The target is a Nudix hydrolase domain-containing protein. Its binding site is an exposed β-strand bearing hydrophobic side chains, flanked by a group of basic residues and the proline-containing start of a helix.

Target sequence: MGYIEDMRNLVGNHPLILIGSHAIILNEKNEILLQLRTDFKRWGIIGGALEYNETLENALNREVYEETGLIIKNPELFRTYSGSDFFQIYPNRDQVHGVLVVYICREFHGELVCDQTESKELRFFPLDELPSNLPPVIEKIITDFQQKQGNA

Starting design, an 82-residue minibinder: SKEEFIKDLKEFLEYSKKYGLSQAMIPLPPFPDLSILIEADGEKNTITATLFEGDEEVKVVTVPAENVEEAYERMKKAIEER

The binder's first strand pairs with the backbone of target Phe87 and Ile89, while its first helix covers their side chains. The rest of its sheet faces target Phe40, Lys41 and Arg42. All structures and outcomes here are computed predictions, and none has been tested at the bench.

Trial 1 makes A24L and D55Q. Binder Ala24, in the first strand, rests on target Ile89, and loop residue Asp55 forms salt bridges with target Lys41 and Lys120. Predicted binding is greatly reduced, and the binder cannot be placed reliably. Leucine may crowd the strand pairing, while glutamine gives up a charge suited to the lysines.

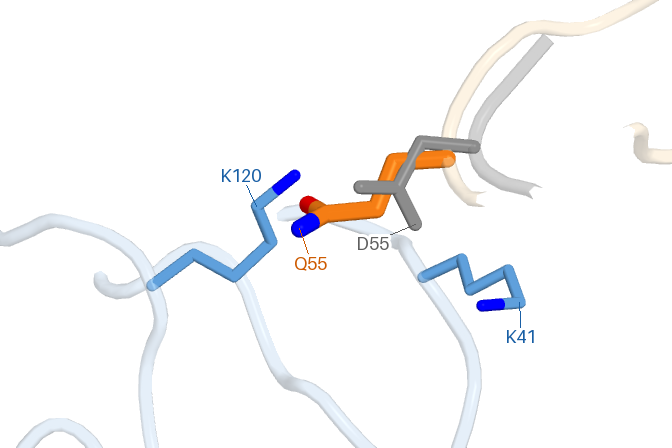
D55Q overlaid on the starting pose near target Lys41 and Lys120, with the old side chain gray, the new one orange and target residues blue. Here and below, any dashes link polar atoms that lie close in one sampled model; the text counts only contacts that most of the models share.

Trial 2 introduces E43Y and F52Y. The binder's loop residue Glu43 pairs with target Lys140, and Phe52 in its third strand lies against target Lys41. Predicted binding is essentially unchanged, so the starting design remains the current lead. Tyr43 touches target Lys140 and hydrogen-bonds to target Asp85, and Tyr52 adds a hydrogen bond to target Arg42. These gains may simply offset the lost salt bridge.

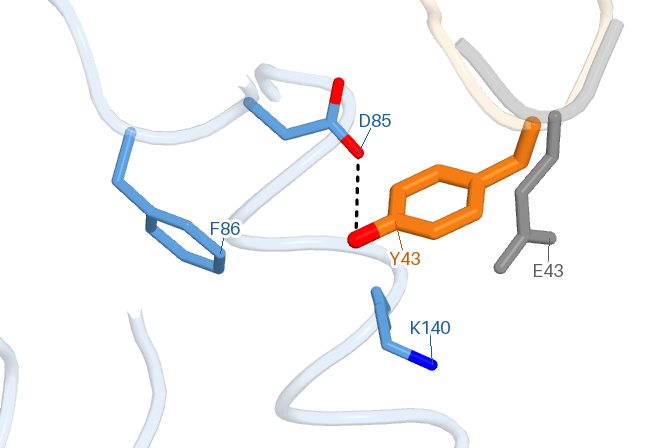
E43Y beside target Asp85, Phe86 and Lys140.

Trial 3 combines F12M and G42K. Phe12, in the binder's first helix, contacts target Ile89, while loop residue Gly42 only grazes target Asp85. The modelled interface improves, and both mutations are carried forward. Met12 still covers target Ile89, and the new Lys42 hydrogen-bonds to target Ser84. The benefit could come from this polar contact or from methionine's more flexible fit.

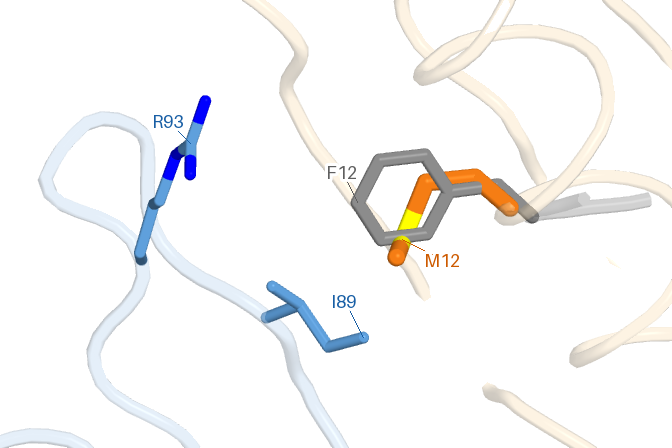
F12M with target Ile89 and Arg93.

Trial 4 alters the first helix with Y15F and S16A. Binder Tyr15 leans on target Phe87, and binder Ser16 has no lasting contact with the target. Predicted binding is stronger, making this the current lead. Phe15 stays against target Phe87, but no contact is gained and some at binder Leu21 and Ser22 disappear. The contacts do not explain the gain, though alanine may stabilize the helix.

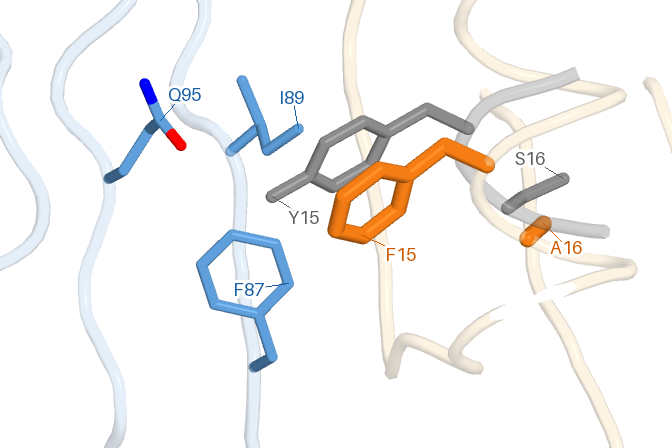
Y15F and S16A near target Phe87, Ile89 and Gln95.

Trial 5 places Q23F and A24F in the first strand. Binder Gln23 makes backbone hydrogen bonds with target Phe87 and Ile89, hydrogen-bonds to target Gln88, and touches target Phe40 and Pro135. Binder Ala24 sits on target Ile89. The pair is predicted to be severely damaging. No dependable binding arrangement emerges, perhaps because adjacent rings are too bulky to let the strands meet.

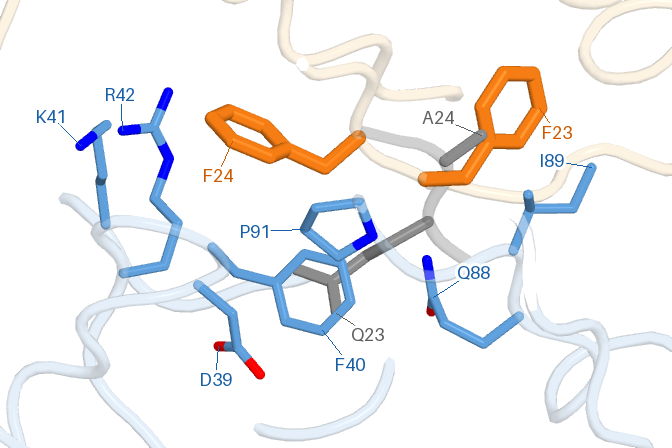
Q23F and A24F among target Phe40, Gln88, Ile89 and their neighbours.

Trial 6 tests L37Y and G54W. Leu37, in the binder's second strand, lies against target Arg42, and loop residue Gly54 brushes target Lys41. Predicted binding is much weaker, with the binder's position left uncertain. Tyrosine may not fit at this spot, or the loop may need the backbone freedom of glycine.

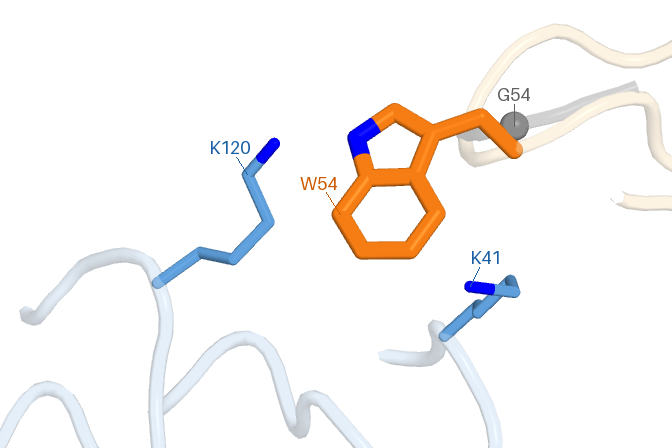
G54W overlaid on the current lead's pose, near target Lys41 and Lys120.

Trial 7 makes E39Y in the second strand and E43W in the following loop. These binder glutamates form salt bridges with target Arg42 and Lys140, respectively. The modelled interface deteriorates sharply. Tyr39 hydrogen-bonds to target Arg42 and reaches target Pro135 and Pro136, while Trp43 spreads over target Asp85, Pro136, Val137 and Lys140. The added packing apparently cannot make up for the salt bridges and for binder Thr50 losing its hydrogen bond to target Arg42.

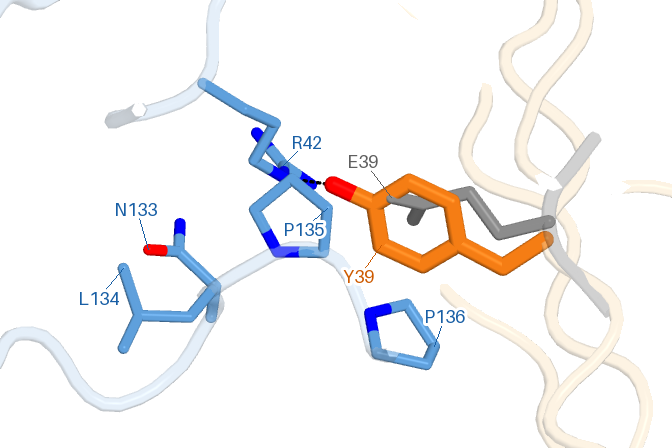
E39Y with target Arg42, Asn133, Leu134, Pro135 and Pro136.

Trial 8 pairs Q23I with T50W. Binder Gln23 joins the strand pairing and bonds to target Gln88, while Thr50 in the third strand hydrogen-bonds to target Arg42. The mutations are predicted to diminish binding greatly, and no trustworthy complex forms. Isoleucine cannot reproduce glutamine's side-chain hydrogen bonding, and tryptophan may crowd the target's arginine.

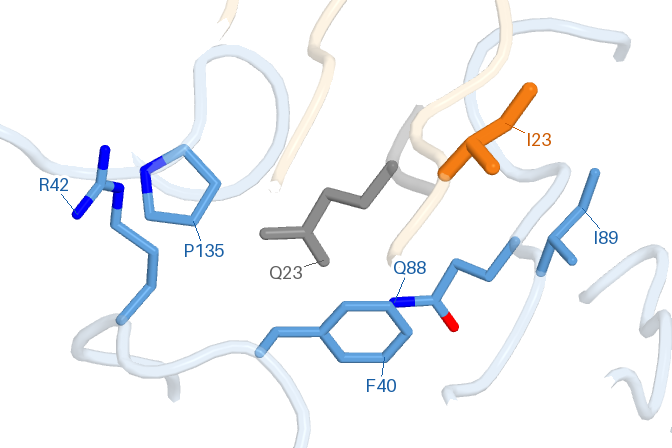
Q23I overlaid on the current lead's pose, with target Phe40, Arg42, Gln88, Ile89 and Pro135.

Trial 9 brings in L21Y and M25R. The binder's loop residue Leu21 skims target Ser84 and Phe87. Its first-strand Met25 nestles among target Phe40, Lys41 and Pro91 and pairs with the backbone of target Ile89. Predicted binding is strongly reduced. Tyr21 settles against target Phe87, and binder Ser22 loses touch with target Phe86. Arg25 keeps methionine's contacts and bonds to the backbone of target Asp39, but puts a positive charge beside target Lys41. That repulsion is a plausible cause.

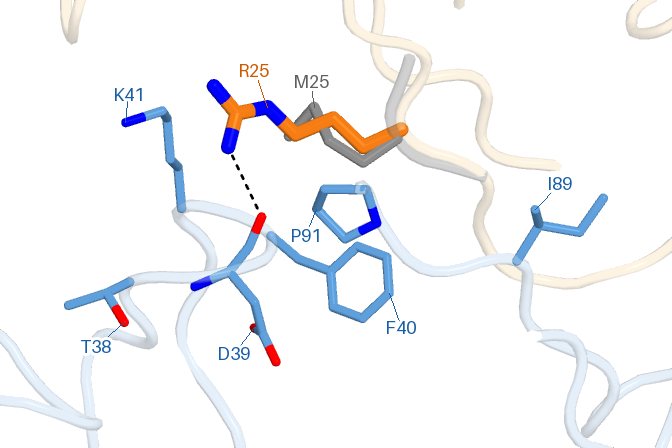
M25R among target Asp39, Phe40, Lys41, Ile89 and Pro91.

Trial 10 makes Q23P and L37I. Binder Gln23 bonds to the target strand, and binder Leu37 rests on target Arg42. Predicted binding is far weaker. The binder shifts, leaving Pro23 touching only target Phe87 and moving Ile37 onto target Phe40 and Lys41. The backbone hydrogen bonds from binder positions 22 and 23 vanish. Proline has no backbone NH to donate, so it probably disrupts the pairing, though L37I may also contribute.

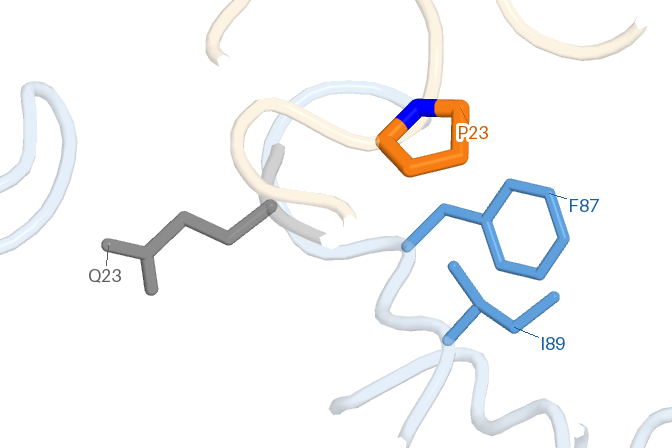
Q23P near target Phe87 and Ile89, with the earlier binder overlaid on the variant's pose.

Trial 11 changes loop residues with L21K and K42A. Binder Leu21 lightly touches target Ser84 and Phe87. In the current lead, binder Lys42 hydrogen-bonds to target Ser84 and forms a salt bridge with target Asp85. The combination is predicted to be highly damaging, and the binder has no well-defined placement. Alanine cannot make those polar contacts, and a charge at position 21 may sit poorly by the target's aromatic ring.

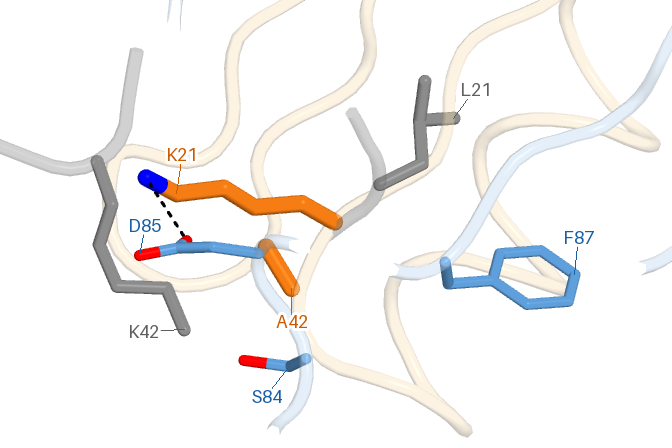
L21K and K42A with target Ser84, Asp85 and Phe87.

Trial 12 tries D8E and L37I. Asp8, in the binder's first helix, forms a salt bridge with target Arg93, and binder Leu37 contacts target Arg42. The modelled interface deteriorates markedly. Glu8 preserves the salt bridge, whereas Ile37 leaves target Arg42 for target Phe40. As in trial 10, isoleucine misses the arginine, suggesting that side-chain branching matters here.

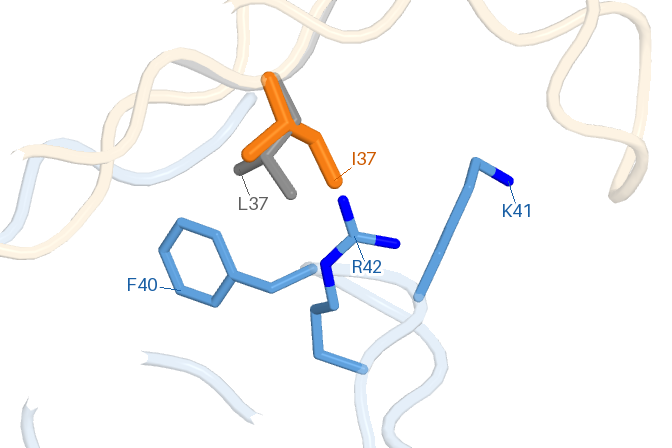
L37I beside target Phe40, Lys41 and Arg42.

Trial 13 introduces K42R and E57G. Binder Lys42 engages target Ser84 and Asp85, and Glu57 in the binder's fourth strand pairs with target Arg42 and hydrogen-bonds to target Asn133. The mutations are predicted to be tolerated, with no clear gain, and are not kept. The binder's new arginine reproduces the lysine's contacts, while Gly57 makes no steady ones. Glu57 may therefore be dispensable, unless the arginine compensates for its loss.

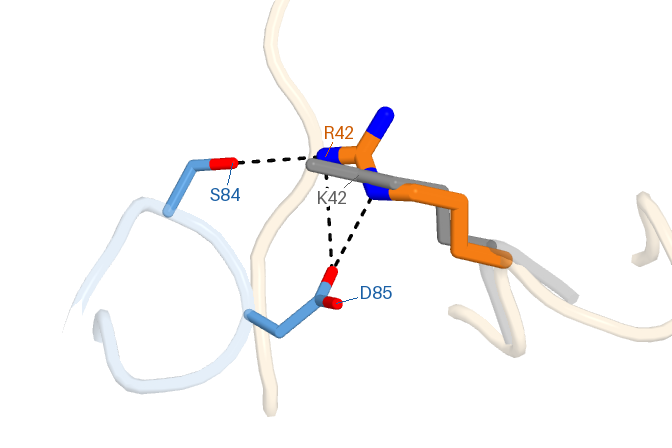
K42R with target Ser84 and Asp85.

Trial 14 combines S22H and A40W. Binder Ser22, just before the first strand, touches target Phe86 and bonds to the backbone of target Phe87. Binder Ala40, in the second strand, scarcely reaches target Pro136. Predicted binding is much reduced. His22 keeps the backbone bond and meets target Asp85, Gln88 and Val137, but Trp40 finds no steady partner, and binder Lys42 loses its salt bridge to target Asp85. The extra bulk may disturb this corner of the interface.

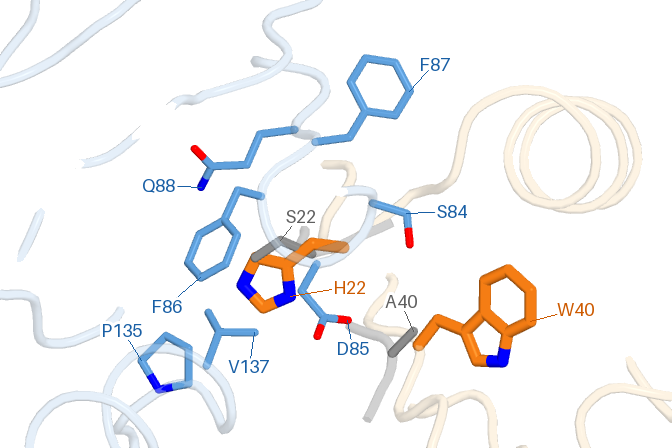
S22H and A40W near target Ser84 through Gln88, Pro135 and Val137.

Trial 15 tests Q23F and M25F. Binder Gln23 and Met25 both pair with the target strand and flank target Phe40. These mutations are predicted to diminish binding drastically, and no reliable complex results. Phenylalanine at position 23 also featured in trial 5, hinting that a rigid ring fits poorly there, although neither trial isolates it.

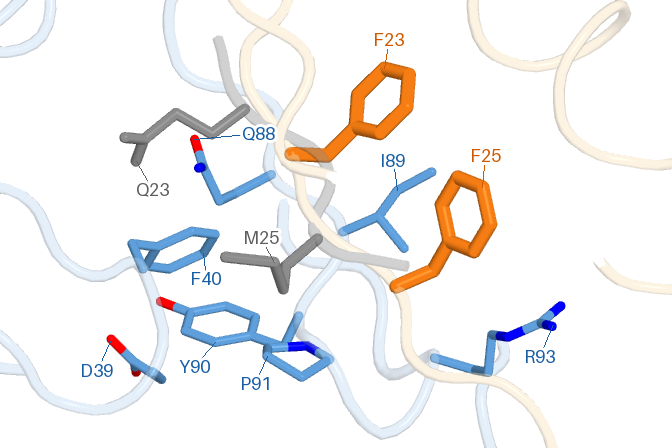
Q23F and M25F near target Phe40 and Gln88 through Pro91.

Trial 16 makes Y19D and A24T. Tyr19, in the binder's first helix, grazes target Ser84, and binder Ala24 contacts target Ile89. Predicted binding is far weaker. Asp19 stays marginal, and Thr24 adds a hydrogen bond to the backbone of target Ile89. However, binder Met12 loses target Ile89 and binder Gln23 loses target Pro135. With trials 1 and 5, this suggests little spare room at position 24, though losing the tyrosine could also matter.

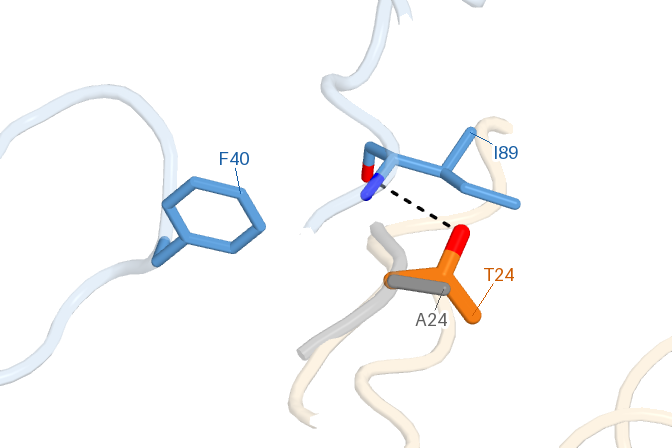
A24T with target Phe40 and Ile89.

Trial 17 pairs S22H with D41R. Binder Ser22 contacts target Phe86 and Phe87, and Asp41 in the binder's second strand lies on target Pro136. Predicted binding is reduced. His22 keeps serine's contacts and adds others, including a hydrogen bond to the backbone of target Val137. Arg41 bonds to the backbone of target Leu134 and forms a salt bridge with target Glu139. These richer contacts do not account for the decline.

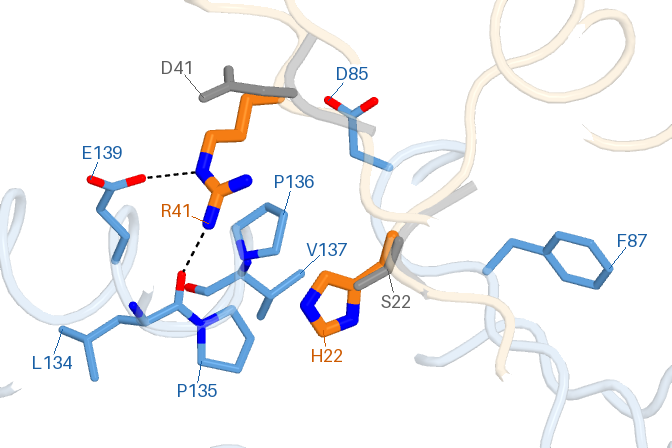
S22H and D41R near target Phe87, Leu134, Pro136, Val137 and Glu139.

Trial 18 tries D8E and I36V. Binder Asp8 pairs with target Arg93, while Ile36 in the binder's second strand has no persistent target contact. The pair is predicted to be advantageous and enters the current lead. Glu8 holds the same salt bridge and Val36 stays off the target, so the contacts leave the gain unexplained. Longer reach or altered packing within the binder might help. Since D8E is accommodated here, L37I is the likelier source of the loss in trial 12.

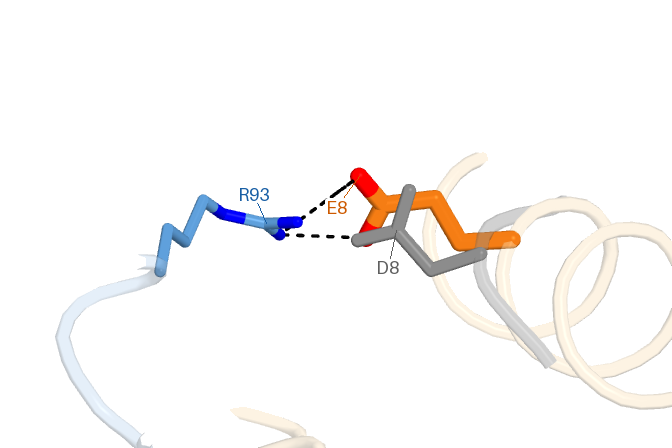
D8E with target Arg93.

Trial 19 introduces P32G and A40L. The binder's loop residue Pro32 makes no steady target contact, and its Ala40 just brushes target Pro136. The modelled interface deteriorates severely. Neither new residue engages the target, yet the binder shifts: its Ser22 loses the backbone bond to target Phe87, and its Gln23 leaves target Phe40. A looser loop or, as in trial 14, bulk at binder position 40 may distort the binding face indirectly.

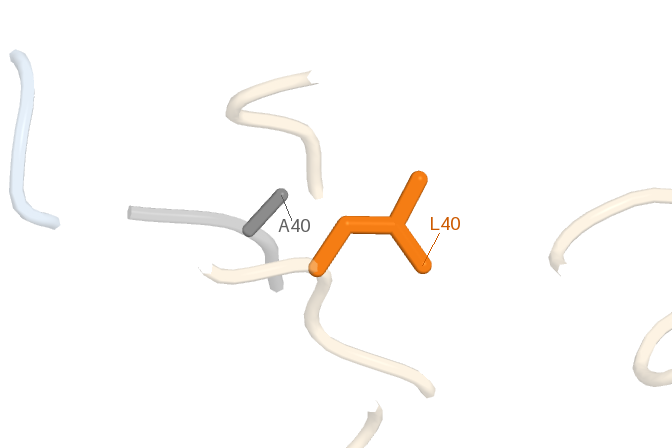
A40L in the binder, with no target residue near enough to draw.

The best design overall comes from trial 18 and carries D8E, F12M, Y15F, S16A, I36V and G42K. Its predicted binding is much stronger than that of the starting design, and its interface is modelled with confidence.

Final sequence: SKEEFIKELKEMLEFAKKYGLSQAMIPLPPFPDLSVLIEADKEKNTITATLFEGDEEVKVVTVPAENVEEAYERMKKAIEER

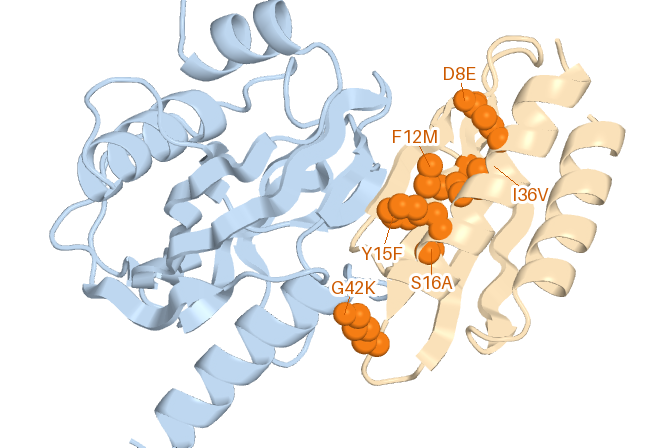
The final complex, with the target pale blue, the binder pale orange and side chains that differ from the start as orange spheres.

Against this target, the predictions favor a binder whose residues 22 to 25 pair with the backbone of target Phe87 and Ile89. The preferred binder side chains are a small Ser22, a Gln23 that hydrogen-bonds to target Gln88, a compact Ala24 and a flexible, uncharged Met25. On the binder's helix, hydrophobic Met12 and Phe15 cover target Ile89 and Phe87, and an acidic residue at position 8 meets target Arg93.

Around that core, the predictions favor complementary charges: binder Glu39 for target Arg42, binder Asp55 for target Lys41 and Lys120, and lysine or arginine at binder position 42 for target Ser84 and Asp85. Leucine appears to suit binder position 37 better than isoleucine. Because mutations came in pairs, individual preferences remain inferences. The predictions argue against proline or large hydrophobic residues at binder position 23, enlarging the alanines at 24 and 40, histidine at 22, positive charge beside target Lys41, and trading away the salt bridges at both 39 and 43 for aromatic packing.